# Fitting a minibinder to a DUF488 domain-containing protein

This site on a DUF488 domain-containing protein from unclassified Methanosarcina poses a mixed chemical problem. Hydrophobic side chains share a helix with arginine and lysine, while a nearby loop and strand present polar groups. A binder has to cover the greasy surface without stranding charges or hydrogen-bonding groups away from water.

Target sequence: MEVKMLLETDFAHLKENISKNTEARFYVIMQHPPKYVRFNQIQECRILSPSDELLQKYKFGSVTWDGFKKKYLNDLKNPIARARIKFIAQESKVHDVYLVSDCDSEDYCYRILLQDAIENFK

Starting binder, 68 residues: SKEEEIEKLSKEAKEKIAEGKPEEAYEIAKKLYDLAQFAAFLSGNFSAYEDFIDFAALVIFLYEEAQQ

A model of the two together, with the target as the first chain:
Amino acid sequence: MEVKMLLETDFAHLKENISKNTEARFYVIMQHPPKYVRFNQIQECRILSPSDELLQKYKFGSVTWDGFKKKYLNDLKNPIARARIKFIAQESKVHDVYLVSDCDSEDYCYRILLQDAIENFK
Amino acid sequence: SKEEEIEKLSKEAKEKIAEGKPEEAYEIAKKLYDLAQFAAFLSGNFSAYEDFIDFAALVIFLYEEAQQ
Repeated sequence: MEVKMLLETDFAHLKENISKNTEARFYVIMQHPPKYVRFNQIQECRILSPSDELLQKYKFGSVTWDGFKKKYLNDLKNPIARARIKFIAQESKVHDVYLVSDCDSEDYCYRILLQDAIENFK
Repeated sequence: SKEEEIEKLSKEAKEKIAEGKPEEAYEIAKKLYDLAQFAAFLSGNFSAYEDFIDFAALVIFLYEEAQQ
């Protein structure tokens, strides 16, 4: 039995990861994703993306990473967000699941925060 | 059409909630979730169906939490 994983990718590697793992599921977690090749295992889930306002505040230095993290994690307490997190957590038990977004830095990317939230739900 | 069925399922789920029939709403929400996800995929326009998907997910989540 293979261990099923919660994974992450950006759009530059999306097609490659689809090709490598045809049974995986992919969740695009961006308010305004770039154009990408559609595949039936790809879903968009904007409720789990940081708001435009929060992203802009971080980009222009109006909030620190710690401030961004606290706000984003608090936003994920929304009942709809919690519902979608539960669905992904359950799905990641039987499929590899990729969280898909572009971030400016690997060290300061909200994918990691969401990944942790989903893993803690398991 | 898929759009008409999605609208119908959404309305029916809301009606069952209002009638105090959460198990029936739950069963409808499961159908709605799958159909809206499929329609979003086929159209390439997830924003058009996202509210239906979110609503269905919430109904399913709240019912399952209540059963624990």

All structures and outcomes here are model predictions, untested by experiment. Each candidate is made from the incumbent, the best design so far, and replaces it only by improving on it. Mutations are always in the binder.

## Leu58→Glu

Leu58, in helix 3, rests against the target's Pro79 and Ile80. Glutamate here is predicted to be severely damaging. The model no longer places the binder reliably, probably because a carboxylate is costly to bury against nonpolar side chains.

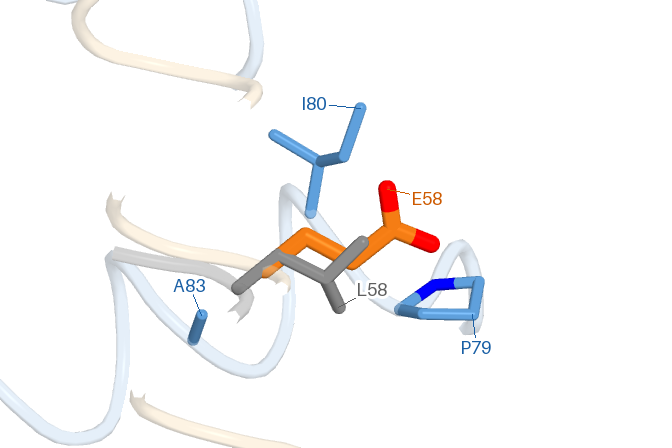
Leu58→Glu, with the old side chain in gray, the new one in orange, and target Pro79, Ile80 and Ala83 in blue. Here and below, any dashes link polar atoms that lie close in one sampled model; the discussion ignores those that don't recur across predictions.

## Glu64→Lys

Glu64, in helix 3, forms a salt bridge with target Lys86. Reversing its charge is predicted to be damaging. Lys64 finds no lasting partner, binder Glu65 loses its own bridge to Lys86, and binder Phe61 leaves target Arg82, although binder Phe41 gains contact with target Arg38. Repulsion between the lysines is a likely cause.

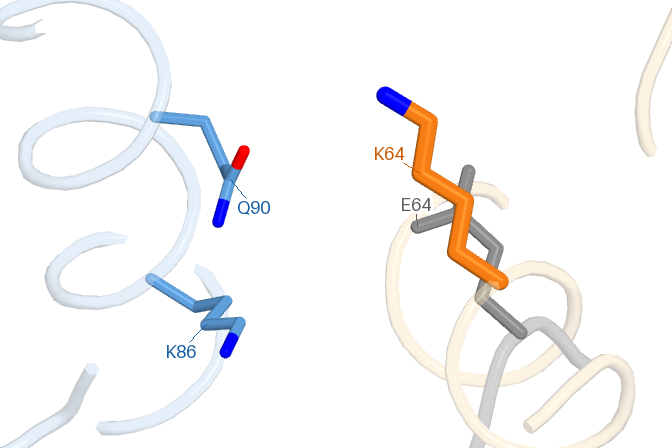
Glu64→Lys beside target Lys86 and Gln90.

## Gln37→Asn

Gln37, in helix 2, lies against target Gln43 and hydrogen-bonds to it. The shorter amide is predicted to be tolerated, with no gain. Asn37 only grazes Gln43, which suggests that the original contact is dispensable.

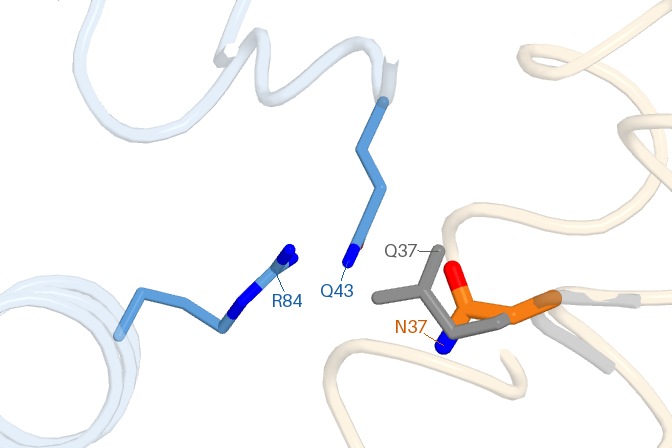
Gln37→Asn with target Gln43 and Arg84.

## Ala57→Glu

Ala57, in helix 3, sits against target Phe87. The prediction for glutamate is severely damaging, and no dependable bound arrangement emerges. A spot that suits a methyl group may lack both the room and the polarity for a carboxylate.

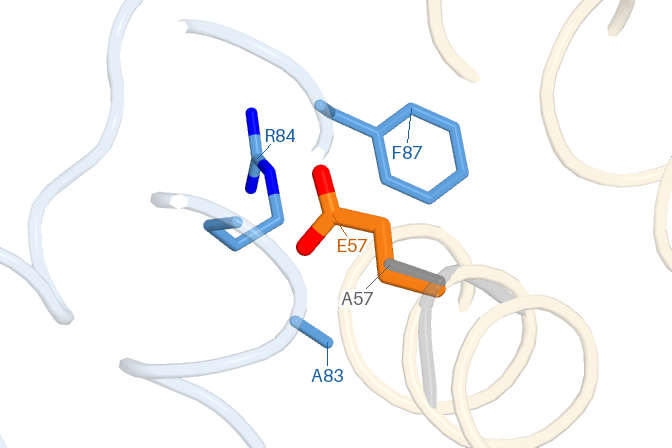
Ala57→Glu, laid onto the earlier design's pose, with target Ala83, Arg84 and Phe87.

## Leu58→Ile

This candidate swaps the leucine covering target Pro79 and Ile80 for its isomer. The exchange is predicted to be damaging. Ile58 touches the same residues, so the contacts do not explain the loss. Branching nearer the backbone may suit the helix or the surface less well.

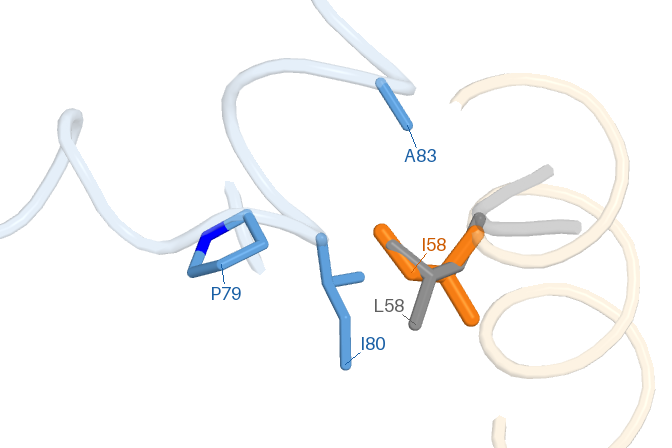
Leu58→Ile near target Pro79, Ile80 and Ala83.

## Ile60→Phe

Ile60, in helix 3, leans on target Phe87. An aromatic replacement is predicted to be damaging. Phe60 still meets Phe87, leaving the cause unclear, though the larger ring may fit awkwardly.

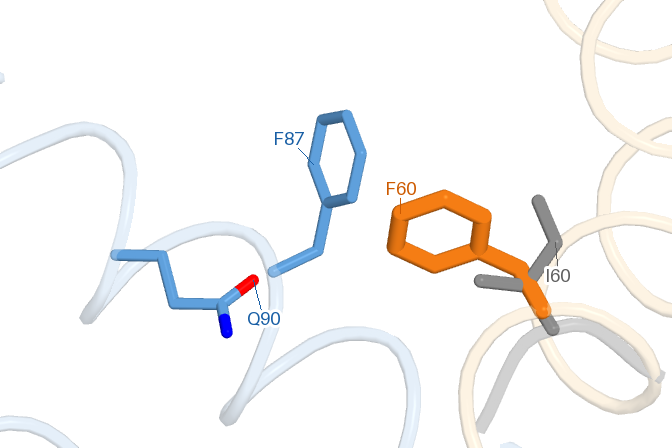
Ile60→Phe with target Phe87 and Gln90.

## Ser47→Tyr

Ser47, in helix 3, only brushes target Arg46. Tyrosine is predicted to be tolerated, roughly matching the incumbent. It lies against Arg46 and hydrogen-bonds to target His32 and the backbone of target Gln31. The cost of ordering and desolvating the side chain may offset these additions.

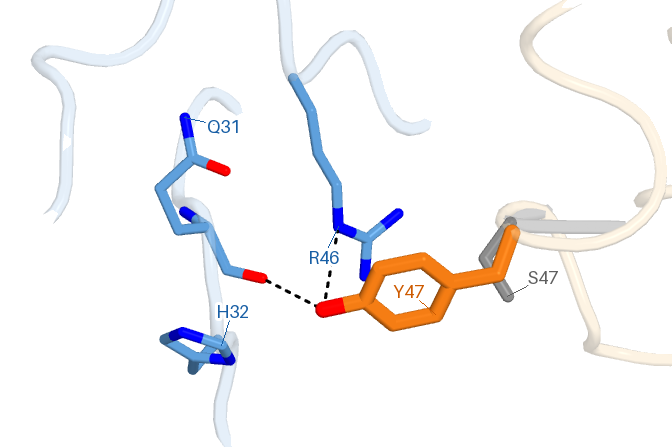
Ser47→Tyr alongside target Gln31, His32 and Arg46.

## Tyr33→Leu

Tyr33, in helix 2, contacts target Phe87. In the prediction, leucine is tolerated and essentially neutral. It keeps that contact, suggesting that an aromatic ring is not required.

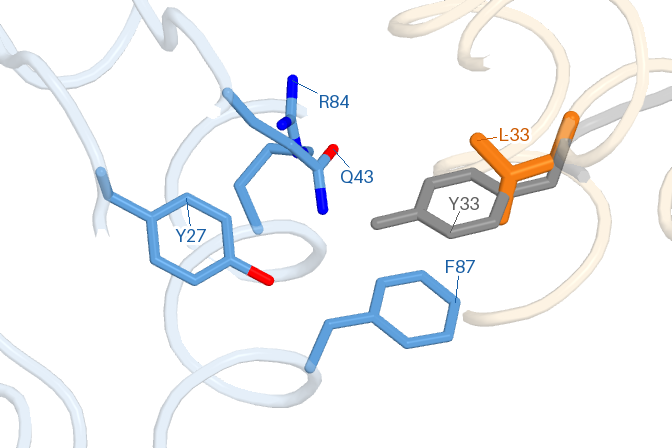
Tyr33→Leu among target Tyr27, Gln43, Arg84 and Phe87.

## Glu65→Gln

Glu65, in helix 3, pairs with target Lys86. Removing its charge is predicted to be tolerated, with little net change. Gln65 scarcely reaches the lysine, while binder Phe41 picks up target Arg38. Binder Glu64 may be partner enough for Lys86.

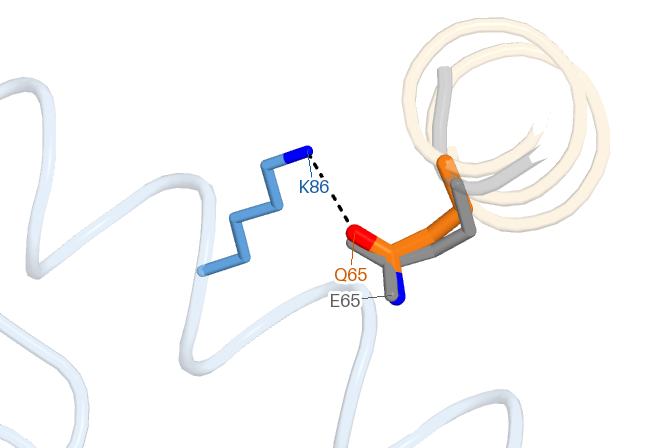
Glu65→Gln beside target Lys86.

## Ile53→Asp

Ile53, in helix 3, makes only glancing contact with target Arg84. Aspartate is predicted to be damaging. It remains marginal to the arginine and forms no salt bridge, though binder Phe41 gains contact with target Arg38. Lost hydrophobic bulk or a less stable helix could be responsible.

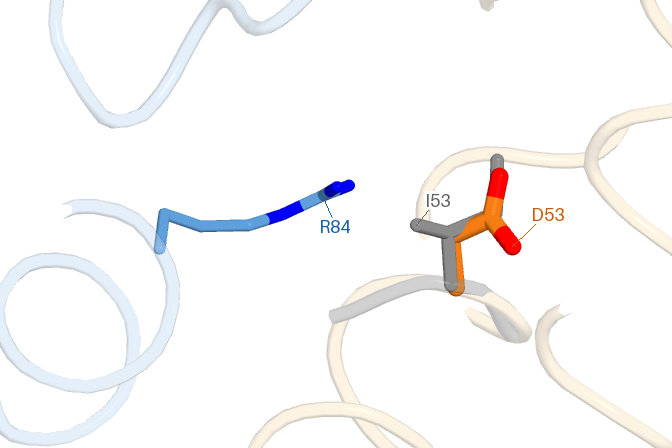
Ile53→Asp near target Arg84.

## Ile53→Thr

The same isoleucine at the fringe of target Arg84 now becomes threonine. This mutation is also predicted to be damaging. Contact with Arg84 stays faint, and binder Tyr33 gains a hydrogen bond to target Gln43. The contacts explain neither result at position 53, but both replacements are smaller and more polar, hinting that nonpolar bulk matters.

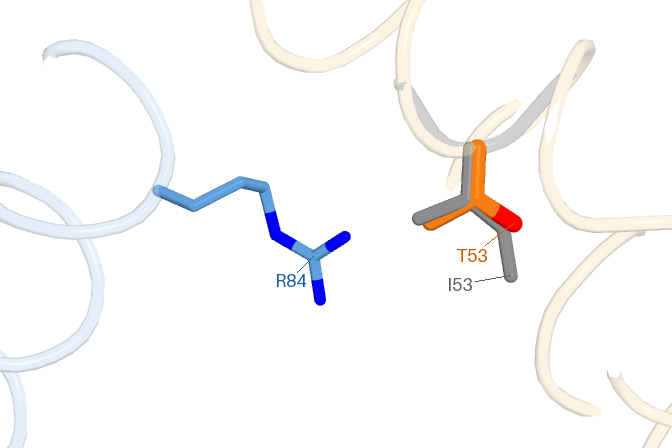
Ile53→Thr with target Arg84.

## Glu23→Lys

Glu23, in helix 2, has no persistent contact with the target. The charge reversal is predicted to be tolerated, leaving the design about level. Lys23 has no partner either, presumably because it lies outside the interface.

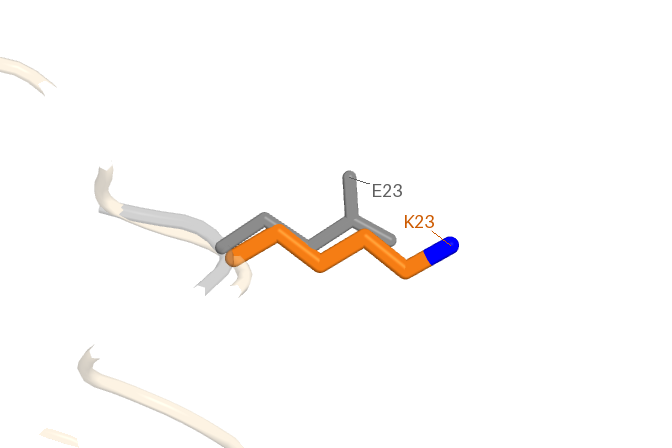
Glu23→Lys, with no target residue close enough to be drawn.

## Tyr33→Phe

This mutation removes the hydroxyl from the ring that meets target Phe87. It is predicted to be advantageous, and the candidate becomes the incumbent. Phe33 keeps the same partner, so the contacts give no explanation. Since leucine also lacks the hydroxyl yet only matches tyrosine, shape probably matters along with lower polarity.

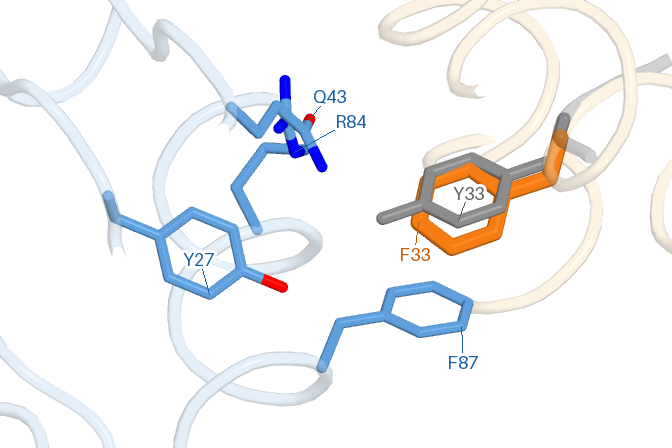
Tyr33→Phe among target Tyr27, Gln43, Arg84 and Phe87.

## Glu65→Arg

In the Phe33 incumbent, Glu65 and its bridge to target Lys86 give way to arginine. The change is predicted to be severely damaging, and the binder's placement becomes uncertain. Because neutral glutamine is tolerated, the likelier problem is a bulky positive group near Lys86 rather than the missing bridge.

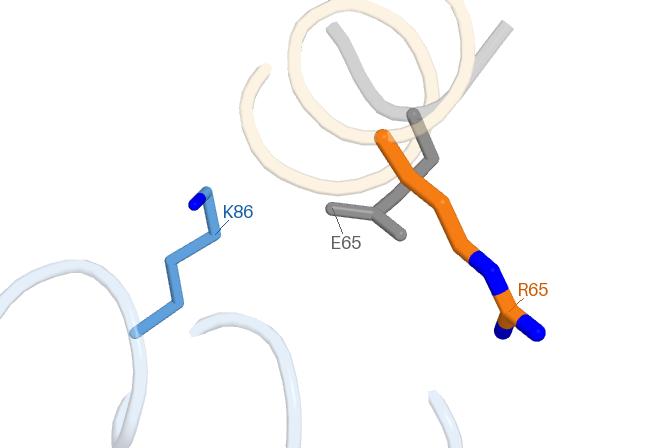
Glu65→Arg beside target Lys86.

## Asp54→Gln

Asp54, in helix 3, touches target Ile80 and forms a salt bridge with target Arg84. Glutamine is predicted to be severely damaging. It retains Ile80 but loses Arg84, and binder Gln37 no longer nestles against target Gln43. Either the lost charge or the added length could account for this.

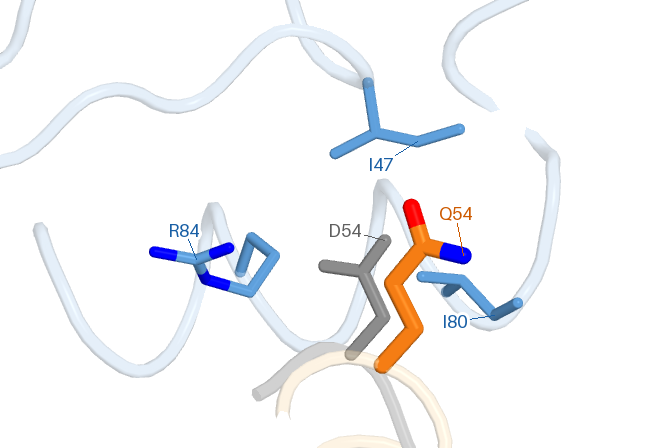
Asp54→Gln with target Ile47, Ile80 and Arg84.

## Asp54→Asn

Here the aspartate contacting target Ile80 and Arg84 becomes an amide of similar size. The mutation is predicted to be advantageous and is carried forward with Phe33. Asn54 stays against Ile80 and hydrogen-bonds to Arg84, although binder Gln37 loses a hydrogen bond to target Gln43. Charge thus appears unnecessary here, and glutamine's problem is more probably its length.

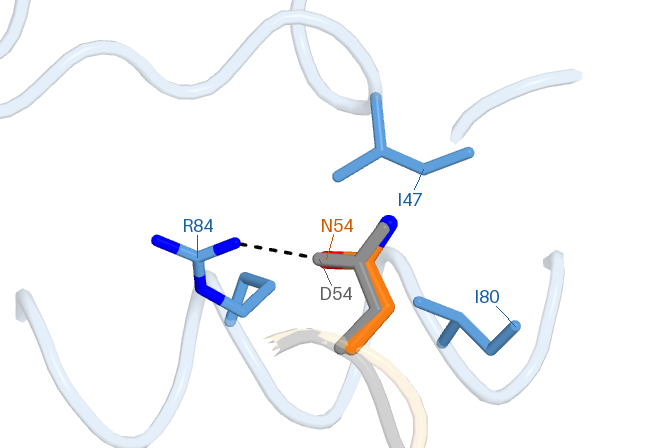
Asp54→Asn near target Ile47, Ile80 and Arg84.

## Phe33→Ile

Phe33 rests on target Phe87 in the incumbent. Isoleucine is predicted to be tolerated but no better, so phenylalanine stays. Ile33 holds the same contact, while binder Phe41 gains target Arg38 and binder Leu58 loses target Ile80. The position seems to accept several hydrophobic shapes.

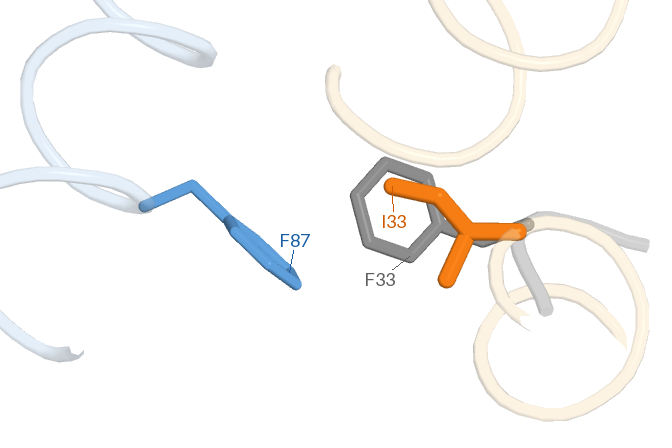
Phe33→Ile beside target Phe87.

## Phe41→Asn

Phe41, in helix 2, lies against target Phe39 and Asn40 and makes a backbone hydrogen bond to target Arg38. Asparagine is predicted to be advantageous, giving a new incumbent. Asn41 still touches Asn40 and now hydrogen-bonds to the target backbone at Phe39, Asn40 and Ile42, while the bond from this position to Arg38 is gone. A small amide probably satisfies backbone groups that a phenyl ring can only cover.

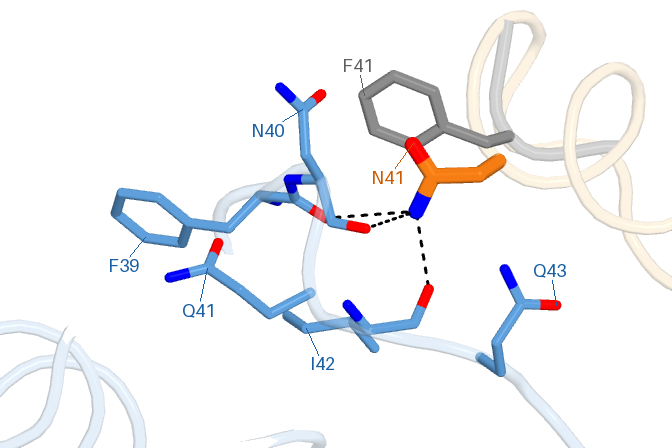
Phe41→Asn along target Phe39, Asn40, Gln41, Ile42 and Gln43.

## Tyr33→Phe + Asp54→Asn + Phe41→Asn

The best design overall carries these three mutations. Together they are predicted to be strongly advantageous relative to the start, and the interface is modelled with confidence.

Final sequence: SKEEEIEKLSKEAKEKIAEGKPEEAYEIAKKLFDLAQFAANLSGNFSAYEDFINFAALVIFLYEEAQQ

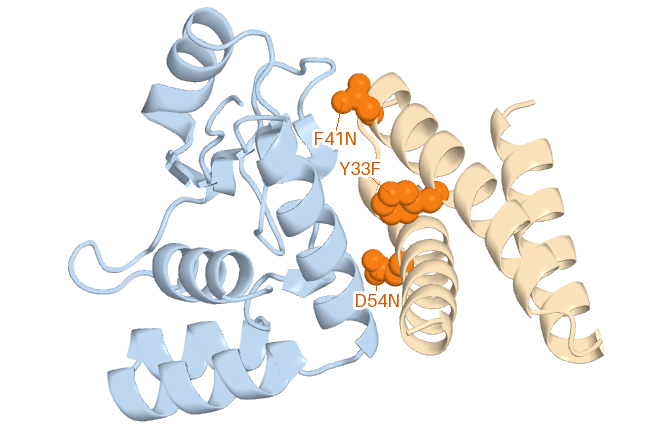
The whole final complex, with the target in pale blue, the binder in pale orange, and side chains that differ from the start as orange spheres.

## What this target wants from a binder

The predictions favor a closely fitted nonpolar face against the target helix. Binder Phe33, Ala57 and Ile60 gather around target Phe87, binder Leu58 covers target Pro79 and Ile80, and binder Phe61 lies along target Arg82, Ala83 and Lys86. Position 33 accepts several hydrophobic side chains. Glutamate at 57 or 58 is strongly disfavored, and even Ile58 or Phe60 costs something, as do small polar replacements for binder Ile53.

Near the target's basic residues, the predictions favor acids or amides of suitable reach. Binder position 54 does best with asparagine facing target Arg84, and poorly with the longer glutamine. Binder Glu64 and Glu65 pair with target Lys86. Position 65 can be neutral, but positive charge is best avoided at both. Binder Glu50 pairs with target Arg46, and binder Phe46 meets target Gln43 and Glu44, though no mutation tests these two positions or binder Phe61.

Along the target's loop and strand, the predictions favor a small amide at binder position 41 that hydrogen-bonds to the backbone. Added contacts alone, as with binder Tyr47, need not help. The modelled gains come with side chains whose size and polarity appear to match the surface opposite them.